# Swapping side chains on a minibinder for an MmcQ/YjbR protein

The target is an MmcQ/YjbR family DNA-binding protein from Campylobacterota, and the sequence used here may be a single domain of it. The binding site lies mostly on strands and loops, where aromatic rings and methionines sit among lysines and asparagines.

Target sequence: MNLEQLENILNSKKGSTKEYPFGDDVAVFKVINKMFALVLWRELPLKINLKCLPTDAKIYREIYKCVKPGYHMNKKHWNTITIDDTIKDEIVIDMINESYHLVVCKLTKKEKNDLQHHI

The starting design is a 90-residue minibinder that faces this site with its first two helices.

Starting binder sequence: SEEIEKIRRILRRFRETHEEDPNSFDEDAWEVLANVLKRRVRRMKSEGMSSEERRELIELFMEFLRELRRRYPDFGGFGLFDEIFELLRQ

Every structure and binding change here is predicted by computer, not measured in the lab. A script picks the swaps, and each mutant is built from and compared with the current lead, the best design up to that point.

## Glu31Asp

The binder's Glu31, on helix 2, rests against target Asn74. Aspartate keeps its charge on a shorter side chain. If I had to sum up the prediction for Glu31Asp in a word, it'd be neutral.

Asp31 leans on target Met73 and hydrogen-bonds to the backbone of Asn74, apparently an even trade. The starting design remains the current lead.

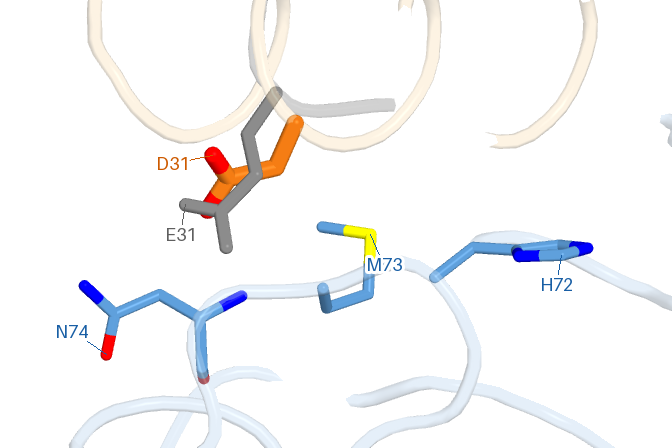
Glu31Asp beside target His72, Met73 and Asn74, with the old side chain in gray, the new one in orange and target residues in blue. Each close-up shows one of several predicted models, with close polar atoms joined by dashes; the text counts only contacts that most of the models share.

## Ala29Glu

Ala29, on the binder's helix 2, touches target Met35, and glutamate adds both length and a negative charge. Our model suggests that Ala29Glu enhances recognition of the target.

Glu29 still meets target Met35, but also reaches Phe22 and forms a salt bridge with Lys30. The longer side chain probably fills space that alanine leaves empty, with a charge that suits its neighbor. This mutant becomes the current lead.

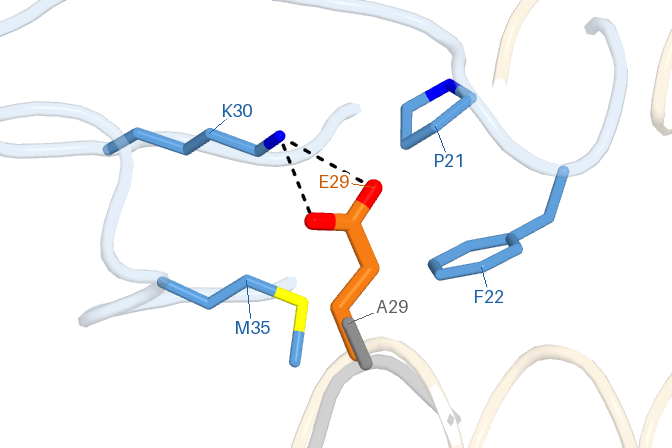
Ala29Glu with target Pro21, Phe22, Lys30 and Met35.

## Glu31Asp + Arg39Ala

Both swaps fall on binder helix 2, where Glu31 lies against target Asn74, and Arg39 hydrogen-bonds to target Tyr71 while resting on His72. Predicted affinity for the target after Glu31Asp + Arg39Ala: about unchanged.

Asp31 now only grazes target His72 and Asn74, and Ala39 hardly reaches His72. Binder Asp26 also loses a hydrogen bond to the target's Met35 backbone. The arginine seems to offer little net benefit despite its contacts. Neither swap is kept.

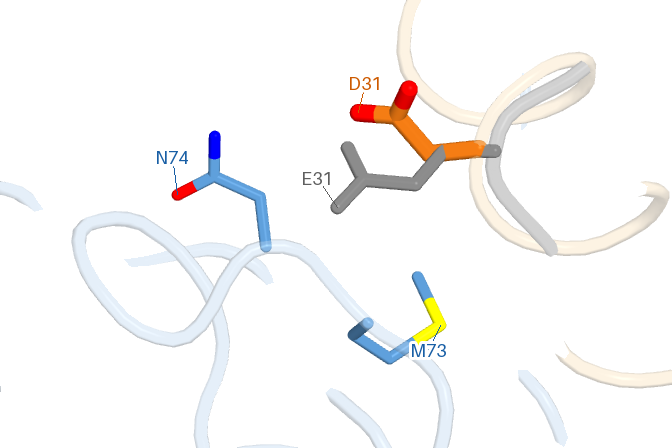
The Glu31Asp swap beside target Met73 and Asn74.

## Arg39Asp

This swap shortens binder Arg39, the partner of target Tyr71 and His72, and reverses its charge. In the Arg39Asp mutant, the binder's hold on the target is predicted to be stronger.

Asp39 hydrogen-bonds to both of those residues, although binder Asp26 again lets go of the target's Met35 backbone. A compact polar group may fit this loop better than a long, flexible cation. Asp39 joins Glu29 in the current lead.

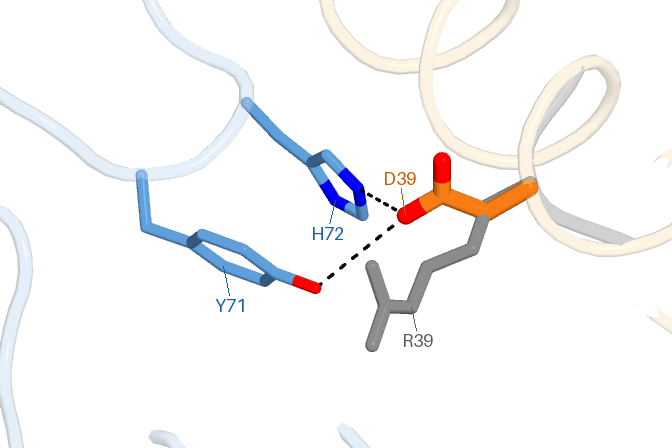
Arg39Asp with target Tyr71 and His72.

## Glu29Lys

Binder Glu29 sits against target Phe22 and Met35 and pairs with Lys30. Lysine brings the opposite charge. Under Glu29Lys, the computed affinity of this binder moves downward.

Lys29 keeps target Met35 and hydrogen-bonds to the side chain and backbone of Asn33, but it leaves Phe22 and puts a positive charge near Lys30. Repulsion and lost packing likely outweigh the new bonds, including a salt bridge from binder Asp26 to target Lys34. Glu29 stays.

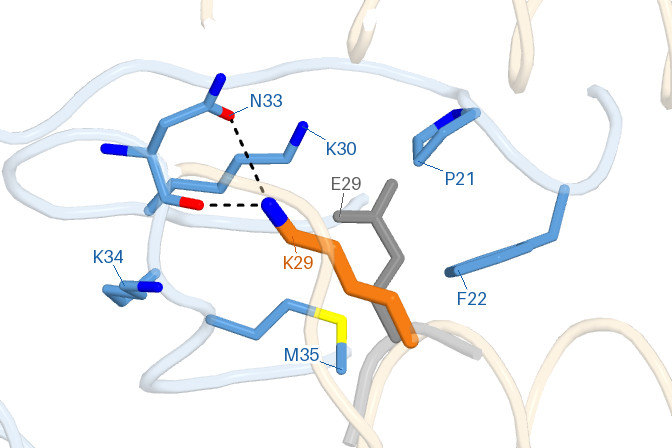
Glu29Lys among target Phe22, Lys30, Asn33, Lys34 and Met35.

## Arg13Met

On helix 1, binder Arg13 donates a hydrogen bond to the backbone of target Tyr20. Methionine is also long, but nonpolar. In a word, the predicted effect of Arg13Met is neutral.

Met13 settles against target Tyr20 and Gly23. Binder Arg9 gains a salt bridge to target Asp24, and binder Phe14 engages target Pro21. Meanwhile, binder Asn23 and Asp28 part from target Lys34 and Trp78, respectively. The gains and losses plausibly cancel, and the current lead keeps Arg13.

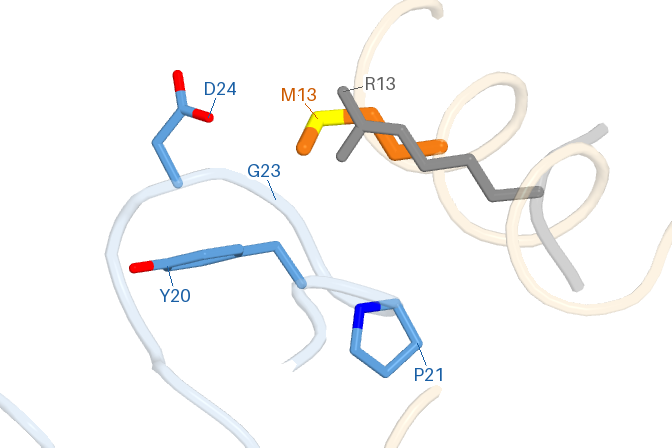
Arg13Met with target Tyr20, Pro21, Gly23 and Asp24.

## Glu29Arg

Arginine now replaces binder Glu29, which contacts target Phe22, Lys30 and Met35. Our model suggests that Glu29Arg hinders recognition of the target.

Arg29 finds a salt bridge with target Glu19 and stays on Met35, while binder Asp21 and Asp26 pick up target Asn33 and Lys34. Like lysine, though, it loses target Phe22 and sits near the positive Lys30. The shared pattern suggests that this spot disfavors a cation even when other partners are available. The swap is dropped.

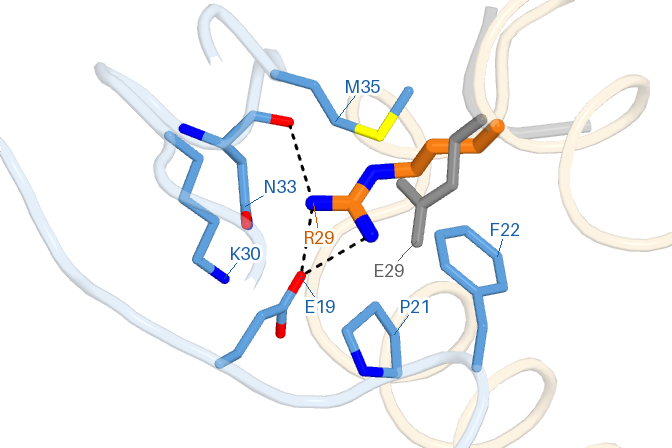
Glu29Arg among target Glu19, Phe22, Lys30 and Met35.

## Asp39Thr

Binder Asp39 hydrogen-bonds to target Tyr71 and His72, and threonine trades its carboxylate for an uncharged hydroxyl. Expected affinity for the target after Asp39Thr: much the same.

Thr39 bonds only to His72, and binder Asp26 regains the target's Met35 backbone. So a negative charge looks optional here, and a short polar side chain may be enough. The current lead retains Asp39.

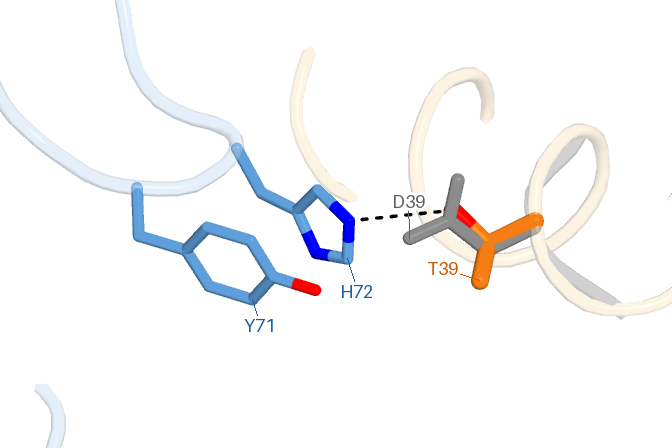
Asp39Thr beside target Tyr71 and His72.

## Arg13Lys

Binder Arg13, bonded to the target's Tyr20 backbone, becomes another positively charged residue. In the Arg13Lys mutant, the binder's modelled hold on the target is essentially unchanged.

Lys13 makes the same hydrogen bond. A backbone carbonyl can accept one from either side chain, which probably explains the tie. Arg13 remains.

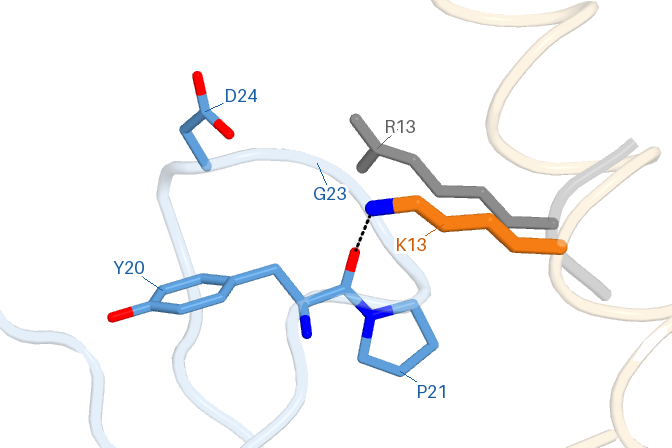
Arg13Lys with target Tyr20, Pro21, Gly23 and Asp24.

## Val36Trp

Val36, on binder helix 2, touches target Phe22, and tryptophan is far bulkier. Under Val36Trp, the predicted affinity of this binder hardly moves.

Trp36 spreads across target Phe22, Val26, Leu40, Tyr71 and His72, while binder Asp39 loses its hydrogen bond to His72. That loss may offset the added packing, or the extra coverage may simply be worth little. The swap is not carried forward.

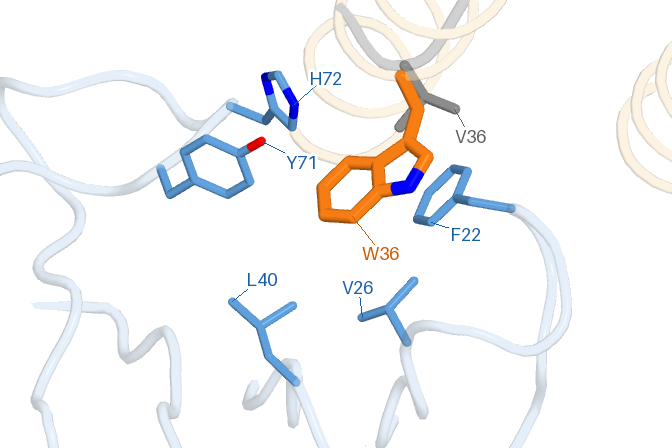
Val36Trp among target Phe22, Val26, Leu40, Tyr71 and His72.

## Ile10Gln + Glu31Ser

The binder's Ile10, on helix 1, lies against target Phe22, and its Glu31 against target Asn74. If I had to put the computed result of Ile10Gln + Glu31Ser in a word, it'd be worse.

Gln10 merely brushes target Pro21 and Phe22, and Ser31 scarcely meets His72 and Asn74. Binder Val36 also slips off Phe22. Thinner hydrophobic cover on that ring is a plausible cause, but neither swap is tested alone, so the blame can't be assigned. Both are discarded.

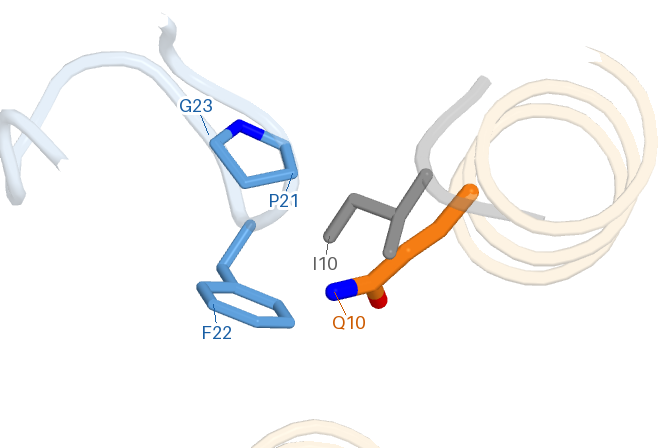
The Ile10Gln swap beside target Pro21, Phe22 and Gly23.

## Asp28Leu

On helix 2, binder Asp28 forms a salt bridge with target Lys51 and both rests on and hydrogen-bonds to Trp78. Leucine has a similar branched shape made of hydrocarbon. Our model suggests that Asp28Leu impairs recognition of the target.

Leu28 nestles against target Met35, Met73 and Trp78, but can make neither polar interaction. Other contacts shift too: helix 1 gains some with target Pro21, Phe22 and Asp24, while binder Arg13, Asn23 and Glu31 lose theirs with target Tyr20, Lys34 and Asn74. Greasy packing seems a poor substitute for a well-placed carboxylate, and Asp28 stays.

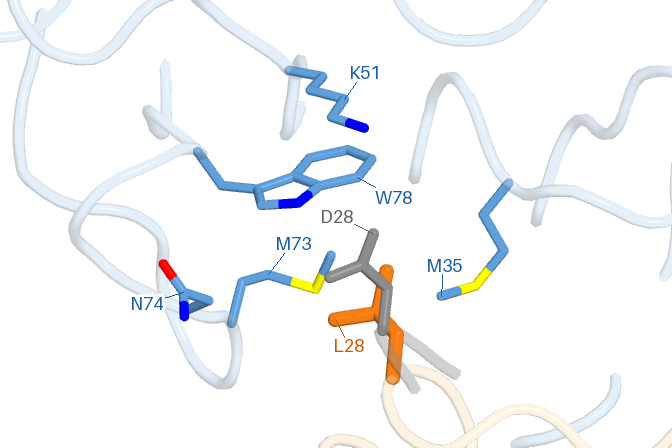
Asp28Leu with target Met35, Lys51, Met73 and Trp78.

## Asn35Gln

Binder Asn35, on helix 2, leans on target His72 and hydrogen-bonds to its backbone. Glutamine carries the same amide one carbon farther out. Modelled affinity for the target after Asn35Gln: roughly unchanged.

Gln35 keeps the packing without the hydrogen bond, and binder Asp26 bonds to the target's Met35 backbone. Either the lost bond is minor or the new one makes up for it. The current lead keeps Asn35.

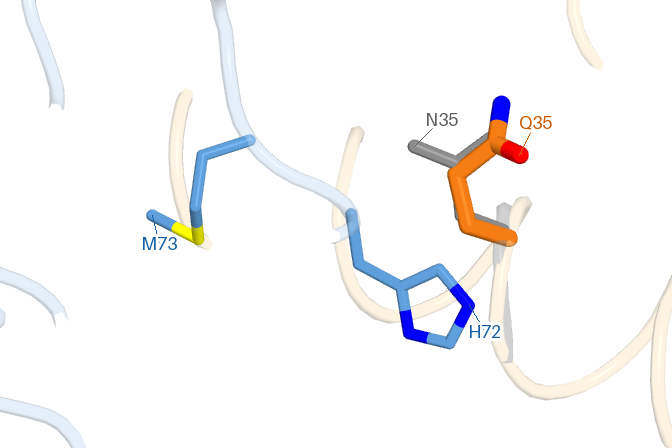
Asn35Gln beside target His72 and Met73.

## Val36Tyr

Tyrosine takes the place of binder Val36, next to target Phe22. In the Val36Tyr mutant, the binder's hold on the target is expected to stay about the same.

Tyr36 covers target Phe22, Val26 and His72, this time without costing binder Asp39 a hydrogen bond. Taken with the tryptophan result, this suggests that extra bulk here buys little. Val36 remains.

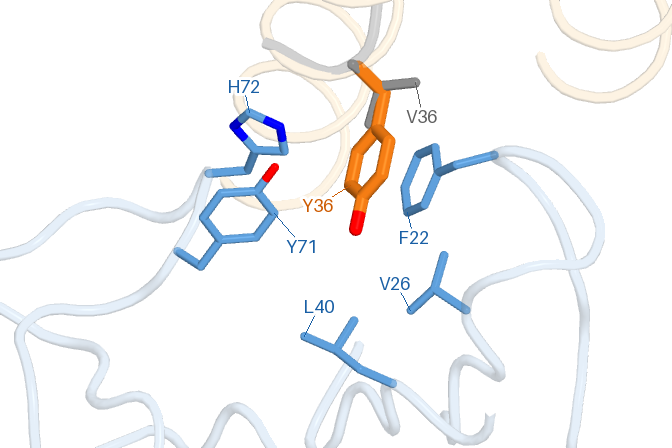
Val36Tyr among target Phe22, Val26, Leu40, Tyr71 and His72.

## Glu29Leu

This swap removes the charge from binder Glu29, which pairs with target Lys30 and touches Phe22 and Met35. Under Glu29Leu, the computed affinity of this binder holds about steady.

Leu29 has no salt bridge, but fits against target Phe22, Val28 and Met35. Binder Phe25, Asp26 and Glu31 gain contacts, while binder Ser24 leaves target Asn33. Glutamate and leucine both reach Phe22, unlike alanine, lysine and arginine, so filling this space without a positive charge may be what counts. Glu29 is retained.

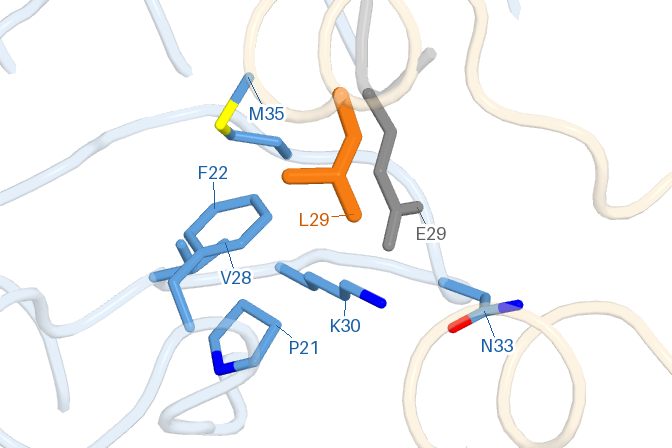
Glu29Leu with target Phe22, Val28, Lys30 and Met35.

## Arg13Gln + Glu31Leu

Each helix gives up a charge: binder Arg13, bonded to the target's Tyr20 backbone, and binder Glu31, resting on target Asn74. My one-word summary of the prediction for Arg13Gln + Glu31Leu is better.

Gln13 keeps the Tyr20 bond, touches target Gly23 and hydrogen-bonds to Asp24. Leu31 covers target Met73 as well as Asn74. Binder Phe14, Thr17 and Arg40 gain target Phe22, Pro21 and Asp25, respectively. In exchange, binder Asn23 and Asp28 lose hydrogen bonds to target Lys34 and Trp78, and binder Val36 eases away from Phe22.

Leucine may suit the methionine, and glutamine the loop beside it, but their contributions can't be separated. Both swaps enter the current lead.

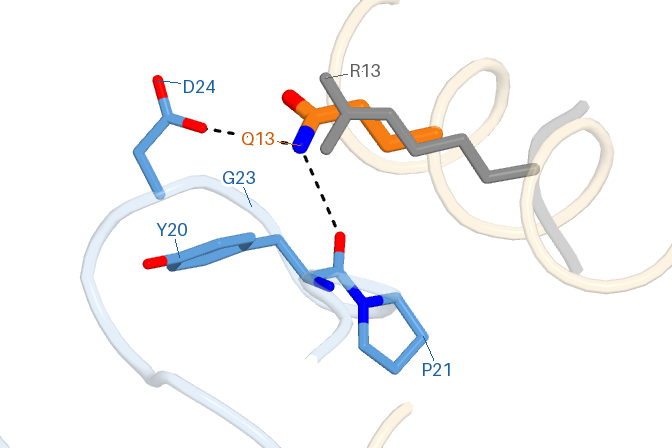
The Arg13Gln swap with target Tyr20, Pro21, Gly23 and Asp24.

## Leu31Arg + Val36Ser

Binder Leu31 lies on target Met73 and Asn74, while binder Val36 now only skims target Phe22 and His72. Both become polar. Our model suggests that Leu31Arg + Val36Ser improves recognition of the target.

The local contacts don't explain why: Arg31 has the same partners as leucine, and Ser36 is as marginal as valine. Elsewhere, binder Asn23 and Asp28 recover their hydrogen bonds to target Lys34 and Trp78. However, binder Gln13, Phe14 and Thr17 lose target Tyr20, Phe22 and Pro21, and binder Asp21 approaches the like-charged target Glu111. The binder may be seating itself differently overall. The pair is carried forward, with neither swap credited alone.

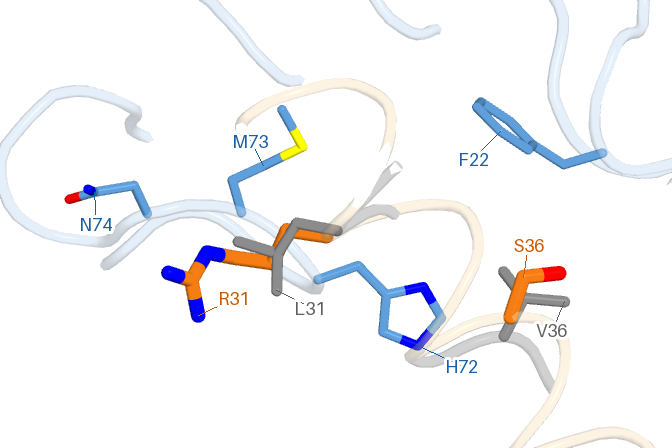
Leu31Arg + Val36Ser with target Phe22, His72, Met73 and Asn74.

## Thr17Lys

Thr17, on binder helix 1, makes only glancing contact with target Lys30 and Asn33. Lysine adds reach and a positive charge. Predicted affinity for the target after Thr17Lys: reduced.

Lys17 forms a salt bridge with target Glu19 and rests on Asn33, but also comes close to Lys30. Binder Ser24 loses target Asn33, and binder Asp21 moves clear of target Glu111. As with Glu29Arg, repulsion from Lys30 probably outweighs the new ion pair. Thr17 stays.

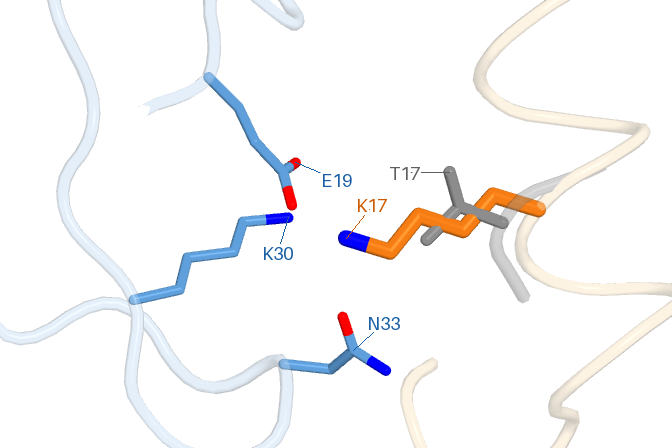
Thr17Lys beside target Glu19, Lys30 and Asn33.

## The final design

The best design overall is the one from the Leu31Arg + Val36Ser step, and it is predicted to bind far better than the start. Relative to that starting sequence, it carries Arg13Gln + Ala29Glu + Glu31Arg + Val36Ser + Arg39Asp, and its interface is modelled with confidence.

Final binder sequence: SEEIEKIRRILRQFRETHEEDPNSFDEDEWRVLANSLKDRVRRMKSEGMSSEERRELIELFMEFLRELRRRYPDFGGFGLFDEIFELLRQ

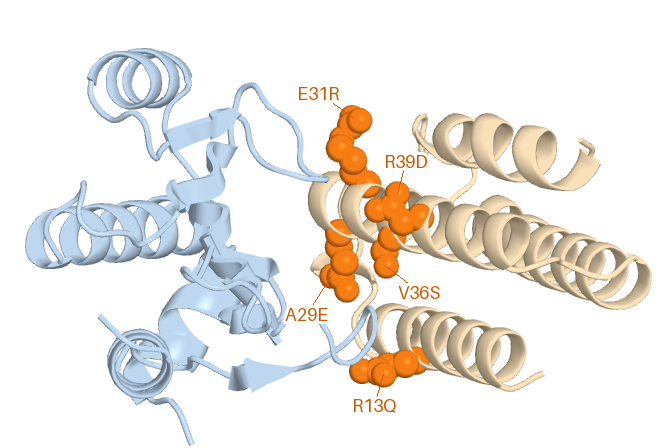
The final complex, with the target in pale blue, the binder in pale orange and side chains that differ from the start as orange spheres.

## What this target wants from a binder

The predictions favor an interface carried by helix 2, with hydrophobic cover on target Phe22. Binder Val32 and Leu33 meet that ring, joined by Ile10 from helix 1, and Val32 extends to target Leu38 and Met73. Positions 32 and 33 are never varied, so their role is inferred from the structures alone, as is that of the binder loop lying along target Asn33 and Lys34.

Around this core, the predictions favor aspartate at binder position 28, facing target Lys51 and Trp78, and glutamate or leucine at 29, reaching target Phe22 and Met35. Position 39 does best with a short polar residue, aspartate or threonine, beside target His72. Binder positions 13, 31, 35 and 36 look more tolerant, and the gains involving Gln13, Arg31 and Ser36 appear only in paired swaps.

The main things to avoid are a positive charge at binder position 17 or 29, near target Lys30, and a hydrophobic replacement for Asp28. Giving up packing at positions 10 and 31 together is also predicted to weaken binding, while a large aromatic at 36 touches more of the target for no predicted gain.